An antibody Fv modelled against a DinB-like protein

The target was a DinB-like domain-containing protein from a Planctomycetota bacterium, possibly a single domain of a longer chain. The site was a largely polar surface made of helices, the loops around them and a short piece of strand.

Target sequence: MNDSSAPLQLSSAEHLSRSLAAITALCEQVPEDQGSVRPETDSWSLNEILGHLLDEEREDFRARIQLLLEDPCEEWPAIDPETWVEERQYRHRSTRELLRLFQDERQRSIGWLRSLDDPDWYREKEHPSGSFSLRAGDLLLSWVAHDLAHIKQLARWHLSQNAEGFDPFRDDYAF

Starting Fv, heavy chain (HC) and light chain (LC): VH: QVQLVQSGAEVKKPGSSVKVSCKASGYGLMESPMHWVRQAPGQGLEWIGYILAIFDKAEYNQKFKDKATITADESTNTAYMELSSLRSEDTAVYYCARASEISHYWGQGTLVTVSS VL: DIQMTQSPSTLSASVGDRVTITCSASSSISKNHWYQQKPGKAPKLLIYTTSKLASGVPARFSGSGSGTEFTLTISSLQPDDFATYYCHQAYDHVQTFGQGTKVEVK

Here is the predicted structure of the unmutated complex.
């Protein structure tokens, strides 16, 4: 699965490219009027998950790795991604627009990772919380893991919609 | 507005177990750790551990490693802490707490009383 | 584990007093945090990373320190400030709190 002899940025770029394809497949066919559906009152809709992925791409993982590798003395601006989802009103935006924005940002991230020449993945910085330190490589692997966790979340969103409108049929045999 | 709402008080017999819940509203359990802290009557605060729900990864204070099990359910934005083999010294208020980079939230606390 | 020891355990003060609470770590840490707790309530973050005020915390609160010694100061005590204060470290894998300092009316 992982090729430990390959540069970390290239292996991770391949993982991010594959997870982009998976996220695209889970979102591209969803009708625009369904993207705002929250399965539970305190759950995110599909659109909110996409907006969150977009925010984390631009303002967390890519930005923090870039600063750490290029300008390690610079402080990371504080972020609050979960609060941004509501503040930036992703719920009722176009699913196609959000997906397109995310795809565009992800392609920029992949291109940037592939352009890196012998980066120092061991550079580290204290997290803004003051509770732990992160190496650039920890951020990069966490970025890959973050995608996979949200792919799981997208699948659960689809599962929540699976039986809607098909009463009396049930899908709980699979559980 | 982010809130952490915990399950109600429990009275338990020694040797039994209890599962305390902590539901996050207005905020997912995704990116920030959810911590568990206890406070015995008249005593200070004692850190139990945390969970990163998005990664299904929990970390424990070694003191509680065989006592507490921290889990989460992303679909319901709920964290859980199960305490096993309860003893009278486990009587405490148990708090969940979540810290983002700019915000800190605590649940209202759950009193667990262990008595015969 | 890193022990956090607060001094004093109890402090009697009047409105308007300058209040200082100290916290000693058993080994060097980079940063500490301070919490306020009122009876029957959950703790509330006051100071994070030694000197930064949490959102909504009045400017009369301040924190300082490094290594093994940390200080919480209330420049002019107000009626709302009578509470118990806890020092906290999350530098080590095992997080710990100080035993608490109760600030009560003189």
């Amino acid at each position: 699965m992982n090729d430990s002899s390959a540069p970390l940025q290239l292996s991770s770029a391949e993982h991010l490219s594959r997870s982009l394809a998976a996220i695209t497949a889970l979102c591209e066919q969803v009708p625009e009027d369904q993207g705002s559906v929250r399965p539970e009152t305190d759950s995110w809709s599909l659109n909110e998950i996409l907006g969150h992925l977009l925010d984390e791409e631009r303002e967390d993982f890519r930005a923090r790795i870039q600063l750490l590798l290029e300008d390690p003395c610079e402080e990371w601006p504080a972020i609050d991604p979960e609060t941004w989802v509501e503040e930036r009103q992703y719920r009722h935006r176009s699913t196609r627009e959000l997906l397109r924005l995310f795809q565009d940002e992800r392609q920029r991230s992949i291109g940037w990772l592939r352009s890196l020449d012998d980066p120092d993945w061991y550079r580290e910085k204290e997290h803004p919380s003051g509770s732990f330190s992160l190496r650039a490589g920890d951020l990069l692997l966490s970025w890959v893991a973050h995608d996979l966790a949200h792919i799981k979340q997208l699948a659960r969103w689809h599962l929540s919609q699976n039986a809607e409108g098909f009463d009396p049929f049930r899908d709980d045999y699979a559980f | 507005q982010v809130q952490l709402v915990q399950s109600g008080a429990e009275v338990k017999k020694p040797g039994s177990s209890v599962k305390v819940s902590c539901k996050a509203s207005g905020y997912g359990l995704m990116e920030s750790p959810m911590h568990w802290v206890r406070q015995a009557p008249g005593q200070g605060l004692e850190w139990i551990g945390y969970i990163l729900a998005i990664f299904d990864k929990a970390e424990y204070n070694q003191k509680f490693k065989d006592k507490a099990t921290i889990t989460a359910d992303e679909s319901t934005n709920t964290a859980y802490m199960e305490l096993s083999s309860l003893r009278s010294e486990d009587t405490a208020v148990y708090y969940c707490a979540r810290a983002s980079e700019i915000s800190h939230y605590w649940g209202q606390g759950t009193l667990v009383t262990v008595s015969s | 584990d890193i022990q956090m020891t607060q001094s004093p355990s109890t402090l009697s003060a009047s409105v308007g007093d300058r209040v200082t609470i100290t916290c000693s770590a058993s080994s060097s840490i980079s940063k500490n945090h301070w919490y306020q707790q009122k009876p029957g309530k959950a703790p509330k973050l006051l100071i994070y990373t030694t000197s930064k005020l949490a959102s909504g915390v009045p400017a009369r609160f301040s924190g300082s320190g490094s290594g093994t010694e940390f200080t919480l100061t209330i420049s002019s005590l107000q009626p709302d400030d009578f509470a118990t204060y806890y020092c906290h470290q999350a530098y080590d894998h095992v997080q710990t709190f100080g035993q608490g300092t109760k600030v009560e009316v003189k």

Numbering ran sequentially along each chain, and residues without an HC or LC label belong to the target. Nothing was measured: the structures were computed, and each effect on binding was judged from the predicted interface.

At the start, HC Glu31 hydrogen-bonded to His52, His146 and His150, with HC Met30 and HC Ile54 resting nearby. HC Glu101 formed a salt bridge with Arg64, and LC Lys31 formed one with Glu126. Each variant was built on and compared with the best design so far, the incumbent.

Introducing HC E101D, in CDR-H3, gave looser predicted binding. The shorter acid kept the Arg64 salt bridge and the hydrogen bonds to His127 and the Ile79 backbone. Elsewhere, HC Tyr27 gained Trp44, but HC Glu31 lost its backbone hydrogen bond to Glu82, HC Ile54 left His150 and HC Phe55 left Ala145. Holding the same partners with less reach may have shifted the Fv.

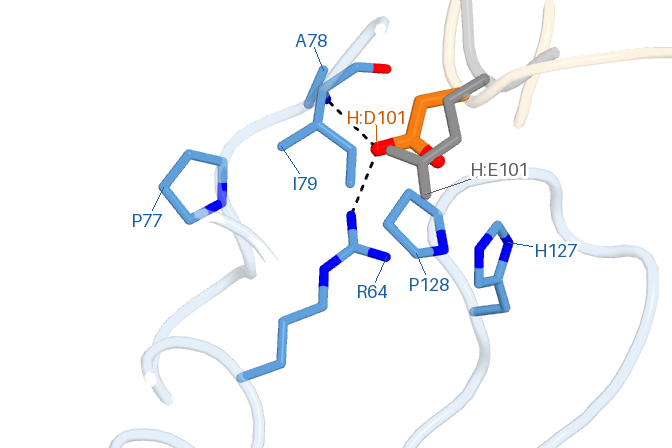
HC E101D near Arg64, Ile79 and His127, with the old side chain gray, the new one orange and target residues blue. Only one of the repeated predictions is pictured each time, with dashes for its possible hydrogen bonds; the text follows the consensus of the predictions, so the two can differ.

For LC I29V, in CDR-L1, the prediction was a neutral change. Neither side chain had a lasting contact with the target, so removing one carbon probably mattered little. The incumbent stayed.

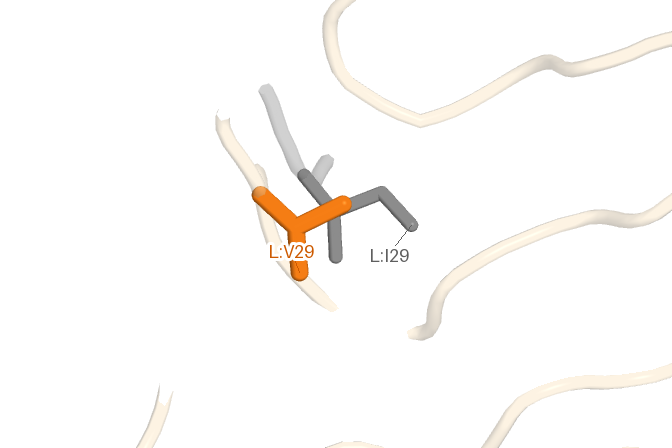
LC I29V, with no target residue near enough to draw.

Under HC E31N with HC I54V, the modelled interaction was disfavoured. The variant could not be placed reliably. Asparagine lacked the charge and reach of the glutamate that had bonded to the histidines, and valine offered less surface to Ala149 and His150. Either could have been responsible.

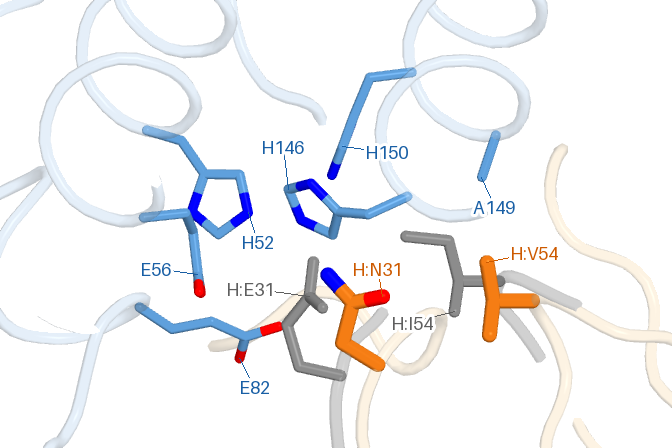
HC E31N and HC I54V near His52, His146, Ala149 and His150.

With HC I102P and LC K31Q introduced, predicted binding was far looser. No dependable pose emerged. Proline constrained the CDR-H3 backbone where isoleucine had lain against Asp80, while glutamine removed the charge that had paired with Glu126. Their effects could not be separated.

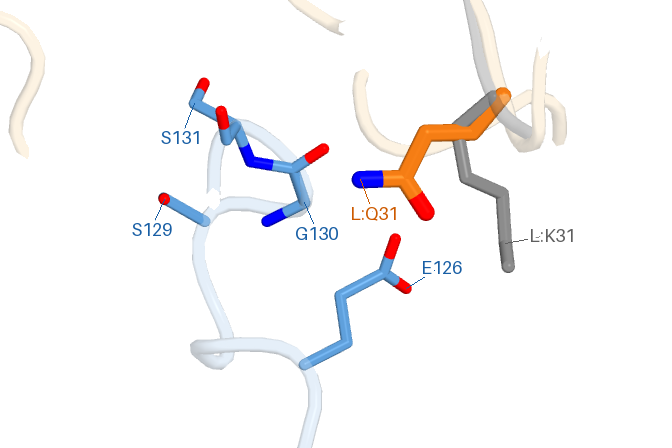
LC K31Q overlaid on the earlier pose, near Glu126, Gly130 and Ser131.

HC Y27F with HC E101G amounted to a large computed setback. The placement became uncertain. Phenylalanine retained the ring that had met Glu82, whereas glycine deleted the side chain serving Arg64 and His127. That made glycine the likelier cause, though it was not tested alone.

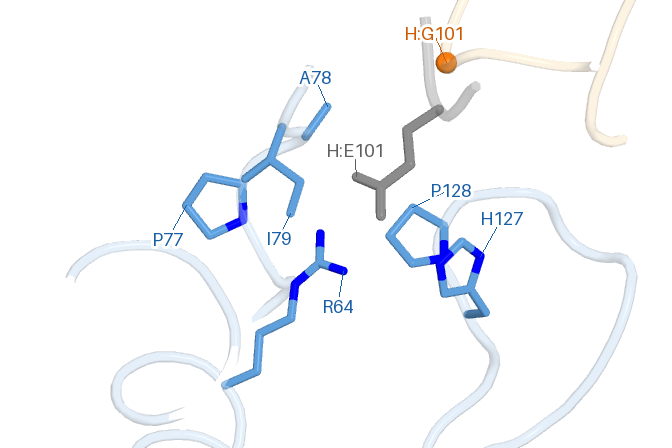
HC E101G overlaid on the earlier pose, near Arg64, Ile79 and His127.

Under HC I54F and HC E101I, the predicted interaction was strongly disfavoured. Again the model settled on no clear arrangement. Isoleucine could neither pair with Arg64 nor make side-chain hydrogen bonds, and the phenyl ring may have crowded Ala149 and His150.

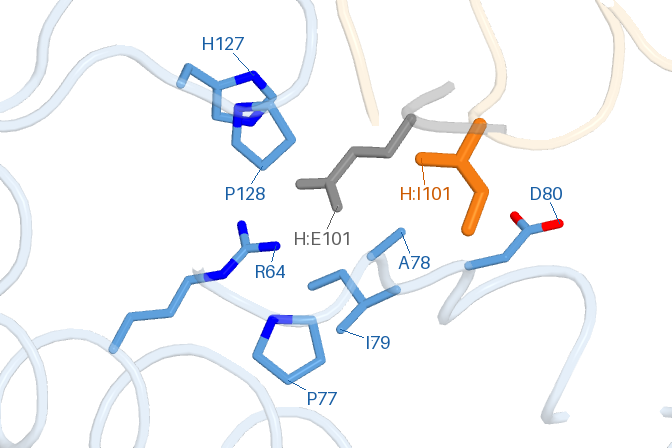
HC E101I overlaid on the earlier pose, near Arg64, Asp80 and His127.

Introducing HC G28P together with HC E101D gave tighter predicted binding. In CDR-H1, glycine had only brushed Glu82, whereas proline lay against Trp44. HC Asp101 held Arg64 and the Ile79 backbone but not His127. The gain and losses elsewhere seen with E101D alone recurred, and the framework added contacts, HC Val2 with Glu82 and HC Ser25 with Asp42. Since E101D alone had fared worse, proline probably supplied the benefit, by meeting the indole and perhaps stiffening the loop. Both mutations entered the incumbent.

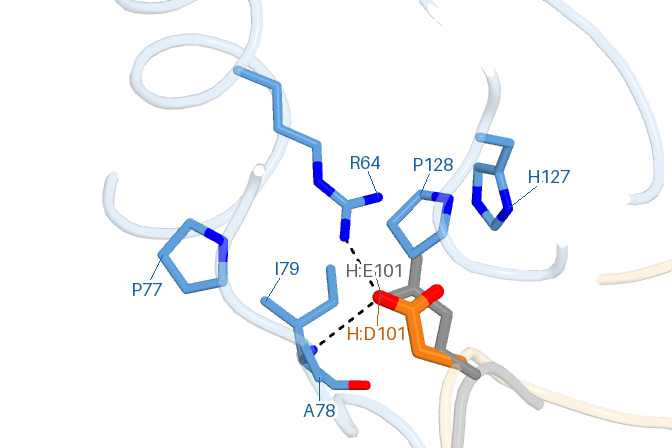
HC E101D among Arg64, Ala78, Ile79 and Pro128.

For HC E31Q with HC D101W, the computed result was a large setback. No trustworthy pose remained. The variant neutralised both the acid facing the histidines and the acid facing Arg64, and added a bulky indole. Any relief of repulsion between HC Glu31 and Glu56 apparently did not compensate.

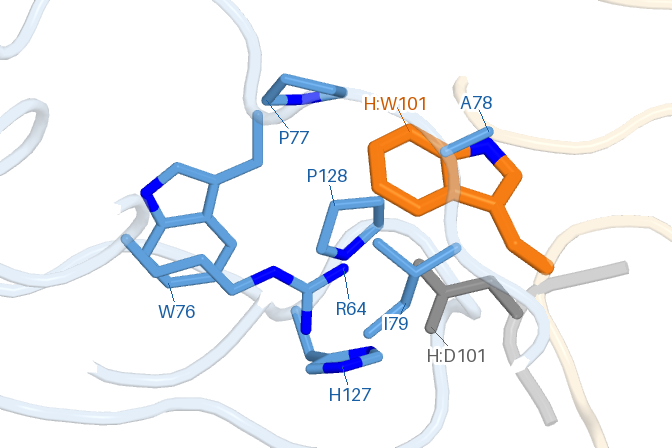
HC D101W near Arg64, Trp76, Ile79 and Pro128.

Under LC K31Y, the modelled interaction was disfavoured. Tyrosine lay against Glu126 and Gly130 and hydrogen-bonded to the Gly130 and Ser131 backbone, but the Glu126 salt bridge was gone. HC Ile102 also left Asp80, while HC Glu74 paired with Arg156 and LC Thr49 bonded to the Pro128 backbone. The new contacts seemed not to repay those lost.

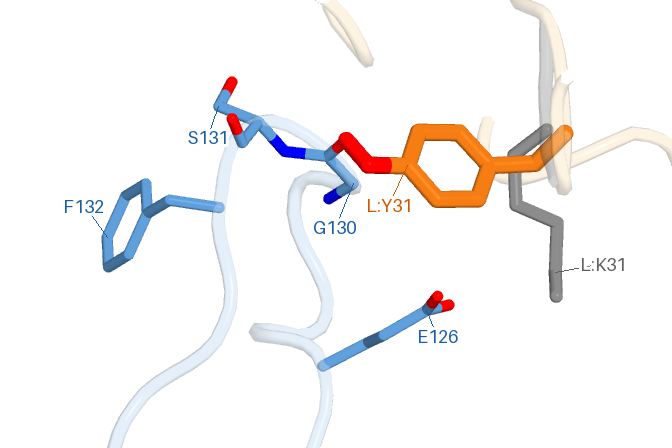
LC K31Y beside Glu126, Gly130 and Ser131.

Introducing HC M30V, in CDR-H1, loosened predicted binding. Methionine had stretched across Ala149, His150 and Gln153, whereas valine only grazed Ala149. The short, branched side chain probably could not reach this helix face.

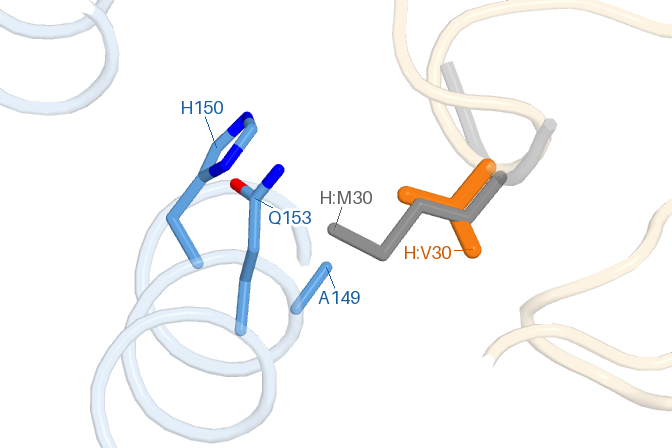
HC M30V facing Ala149, His150 and Gln153.

HC M30F was a computed improvement. Phenylalanine met the same residues as methionine, so the contacts alone did not explain the gain. A flat, rigid ring plausibly covered them more closely, with less flexibility to lose on binding. It was carried into the incumbent.

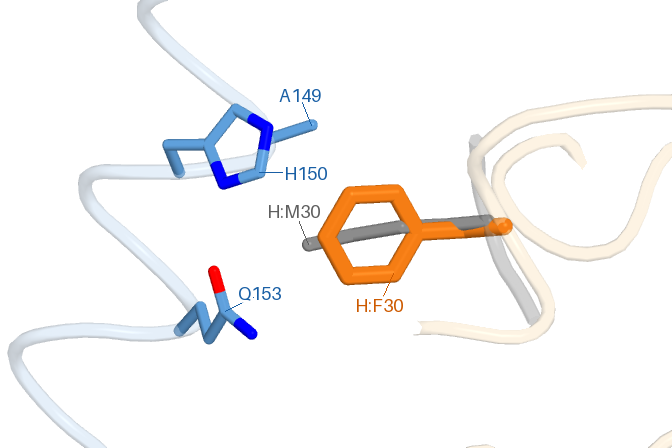
HC M30F facing Ala149, His150 and Gln153.

Under HC I54L with LC K31Y, the predicted interaction was strongly disfavoured. Leucine touched Ala149, as isoleucine had. Tyrosine lay against Glu126 and Gly130 and bonded to the Gly130 backbone, where lysine had made only faint contact in this incumbent. K31Y had already fared worse alone, but these contacts did not account for so large a drop.

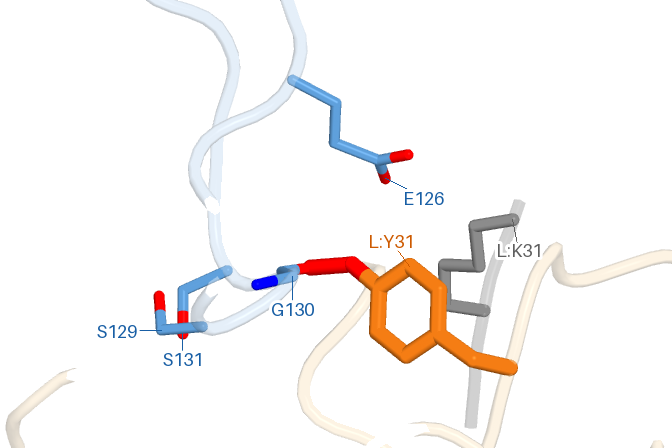
LC K31Y near Glu126, Ser129, Gly130 and Ser131.

With HC P28N and LC S51N introduced, predicted binding was far looser. The Fv had no reliable placement. LC Ser51, in CDR-L2, had made no persistent contact, so suspicion fell on replacing the rigid proline against Trp44 with a flexible, polar residue. The pairing left this unproven.

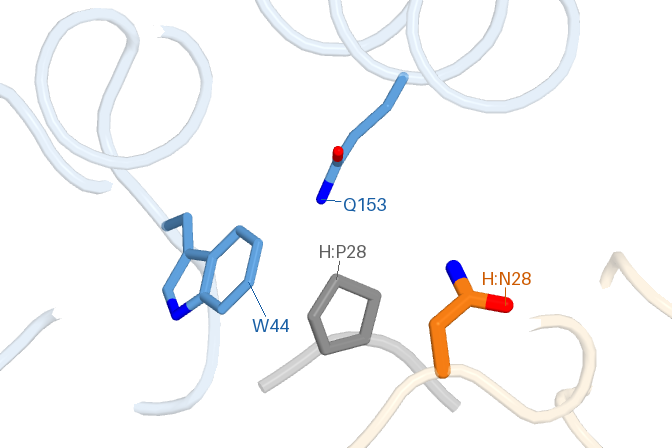
HC P28N near Trp44 and Gln153.

HC D101M with HC Y105H came out as a large predicted setback. Methionine touched Ala78 and Pro128 but gave up the Arg64 salt bridge and the Ile79 backbone hydrogen bond. Histidine lost the tyrosine's marginal contact with Glu82 and Thr83, while LC Tyr91 gained a backbone hydrogen bond with Gly130. Loss of the acid was the more plausible cause.

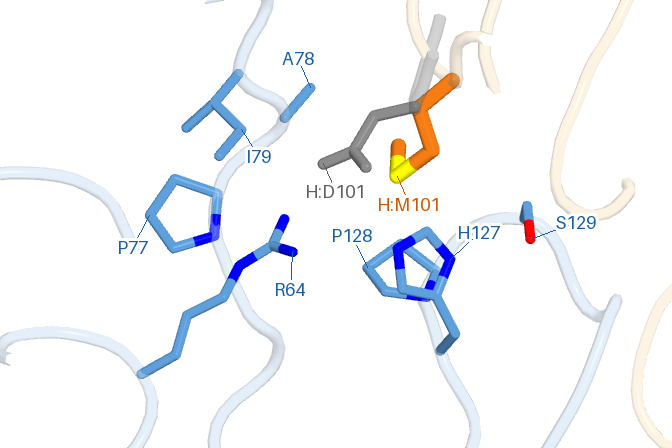
HC D101M near Arg64, Ala78, Ile79 and Pro128.

Under HC S103R with LC Y91F, the modelled interaction was favoured. In CDR-H3, serine's hydrogen bond to Asp80 became a salt bridge, and arginine also lay along Asp80 and Thr83. In CDR-L3, phenylalanine skimmed Gly130 and Ser131, much as tyrosine had skimmed Ser131. HC Tyr27 gained His52. The charge pair was the likelier source of the gain, though it was not isolated. Both mutations joined the incumbent.

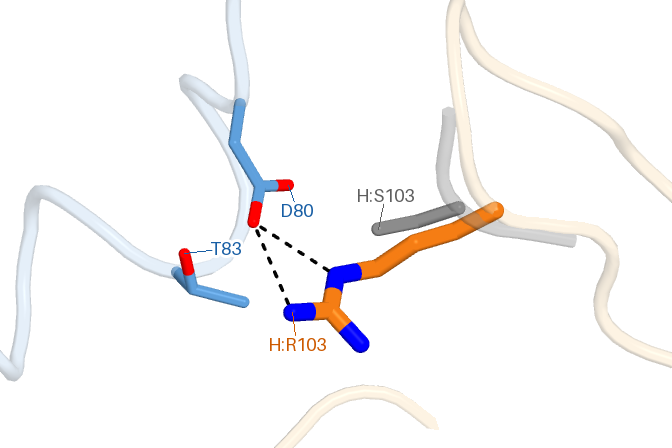
HC S103R beside Asp80 and Thr83.

Introducing HC L29I and HC S32G left predicted binding about steady. Neither CDR-H1 position engaged the target consistently, before or after. HC Tyr27 lost Trp44 and His52, while the HC Gln1 backbone gained a hydrogen bond to Glu86, changes that may have offset each other. The incumbent stayed.

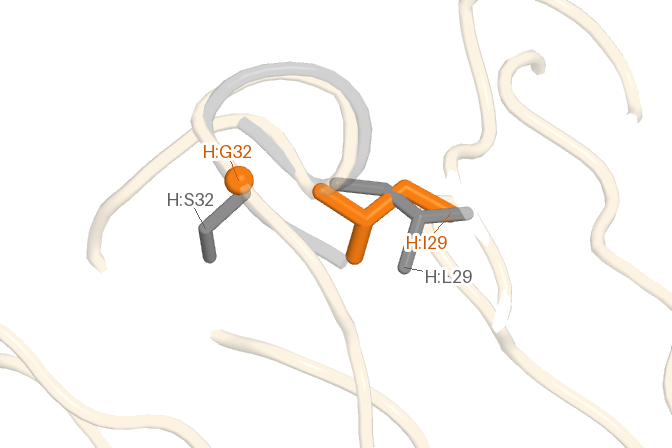
HC L29I and HC S32G, with no target residue near enough to draw.

For HC F30L, the prediction was a large setback. Leucine only glanced off Ala149, His150 and Gln153, which the ring had covered. Taken with valine and methionine, this suggested that the position needed reach and breadth as well as hydrophobicity.

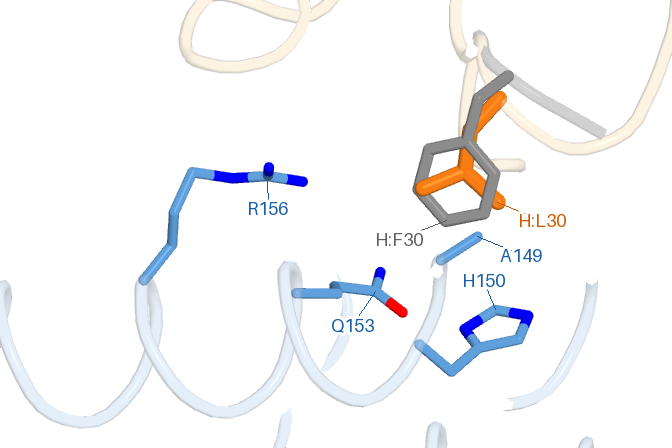
HC F30L near Ala149, His150, Gln153 and Arg156.

The best design overall carried HC G28P, M30F, E101D and S103R, with LC Y91F. Its predicted binding was far better than that of the starting Fv, and its interface was modelled with confidence.

Final sequence: VH: QVQLVQSGAEVKKPGSSVKVSCKASGYPLFESPMHWVRQAPGQGLEWIGYILAIFDKAEYNQKFKDKATITADESTNTAYMELSSLRSEDTAVYYCARASDIRHYWGQGTLVTVSS VL: DIQMTQSPSTLSASVGDRVTITCSASSSISKNHWYQQKPGKAPKLLIYTTSKLASGVPARFSGSGSGTEFTLTISSLQPDDFATYYCHQAFDHVQTFGQGTKVEVK

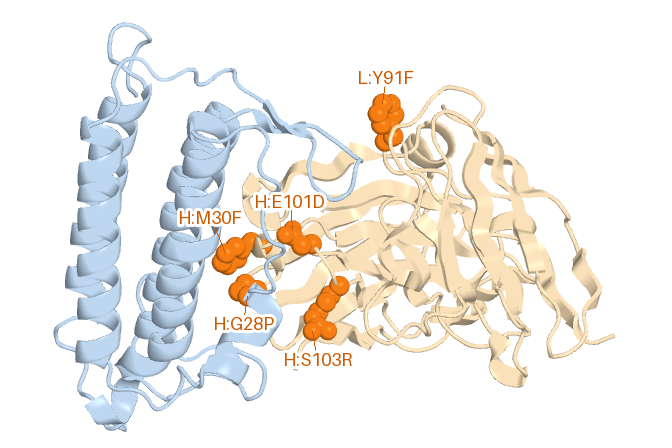
The final complex, with the target pale blue, the Fv pale orange and side chains that differ from the start as orange spheres.

The predictions favoured a binder that combined close packing from CDR-H1 with matched charges from CDR-H3 and CDR-L1. For packing, they preferred a broad aromatic ring at HC 30 over Ala149, His150 and Gln153, and proline at HC 28 against Trp44. HC Tyr27 and HC Ile54 lay nearby, though neither was varied alone.

For charge, they favoured an acid at HC 101 for Arg64, with aspartate coming out ahead only alongside HC Pro28. They also favoured lysine at LC 31 for Glu126 and, on paired mutations only, arginine at HC 103 for Asp80 and glutamate at HC 31 for His52, His146 and His150. The final model added untested framework salt bridges, from HC Lys23 to Glu40 and Asp42 and from HC Glu74 to Lys152.

The changes to avoid, on these predictions, were branched aliphatic residues at HC 30 and uncharged replacements at HC 31, HC 101 or LC 31, even those that brought new contacts. Small changes at positions that did not touch the target made little computed difference when tried by themselves.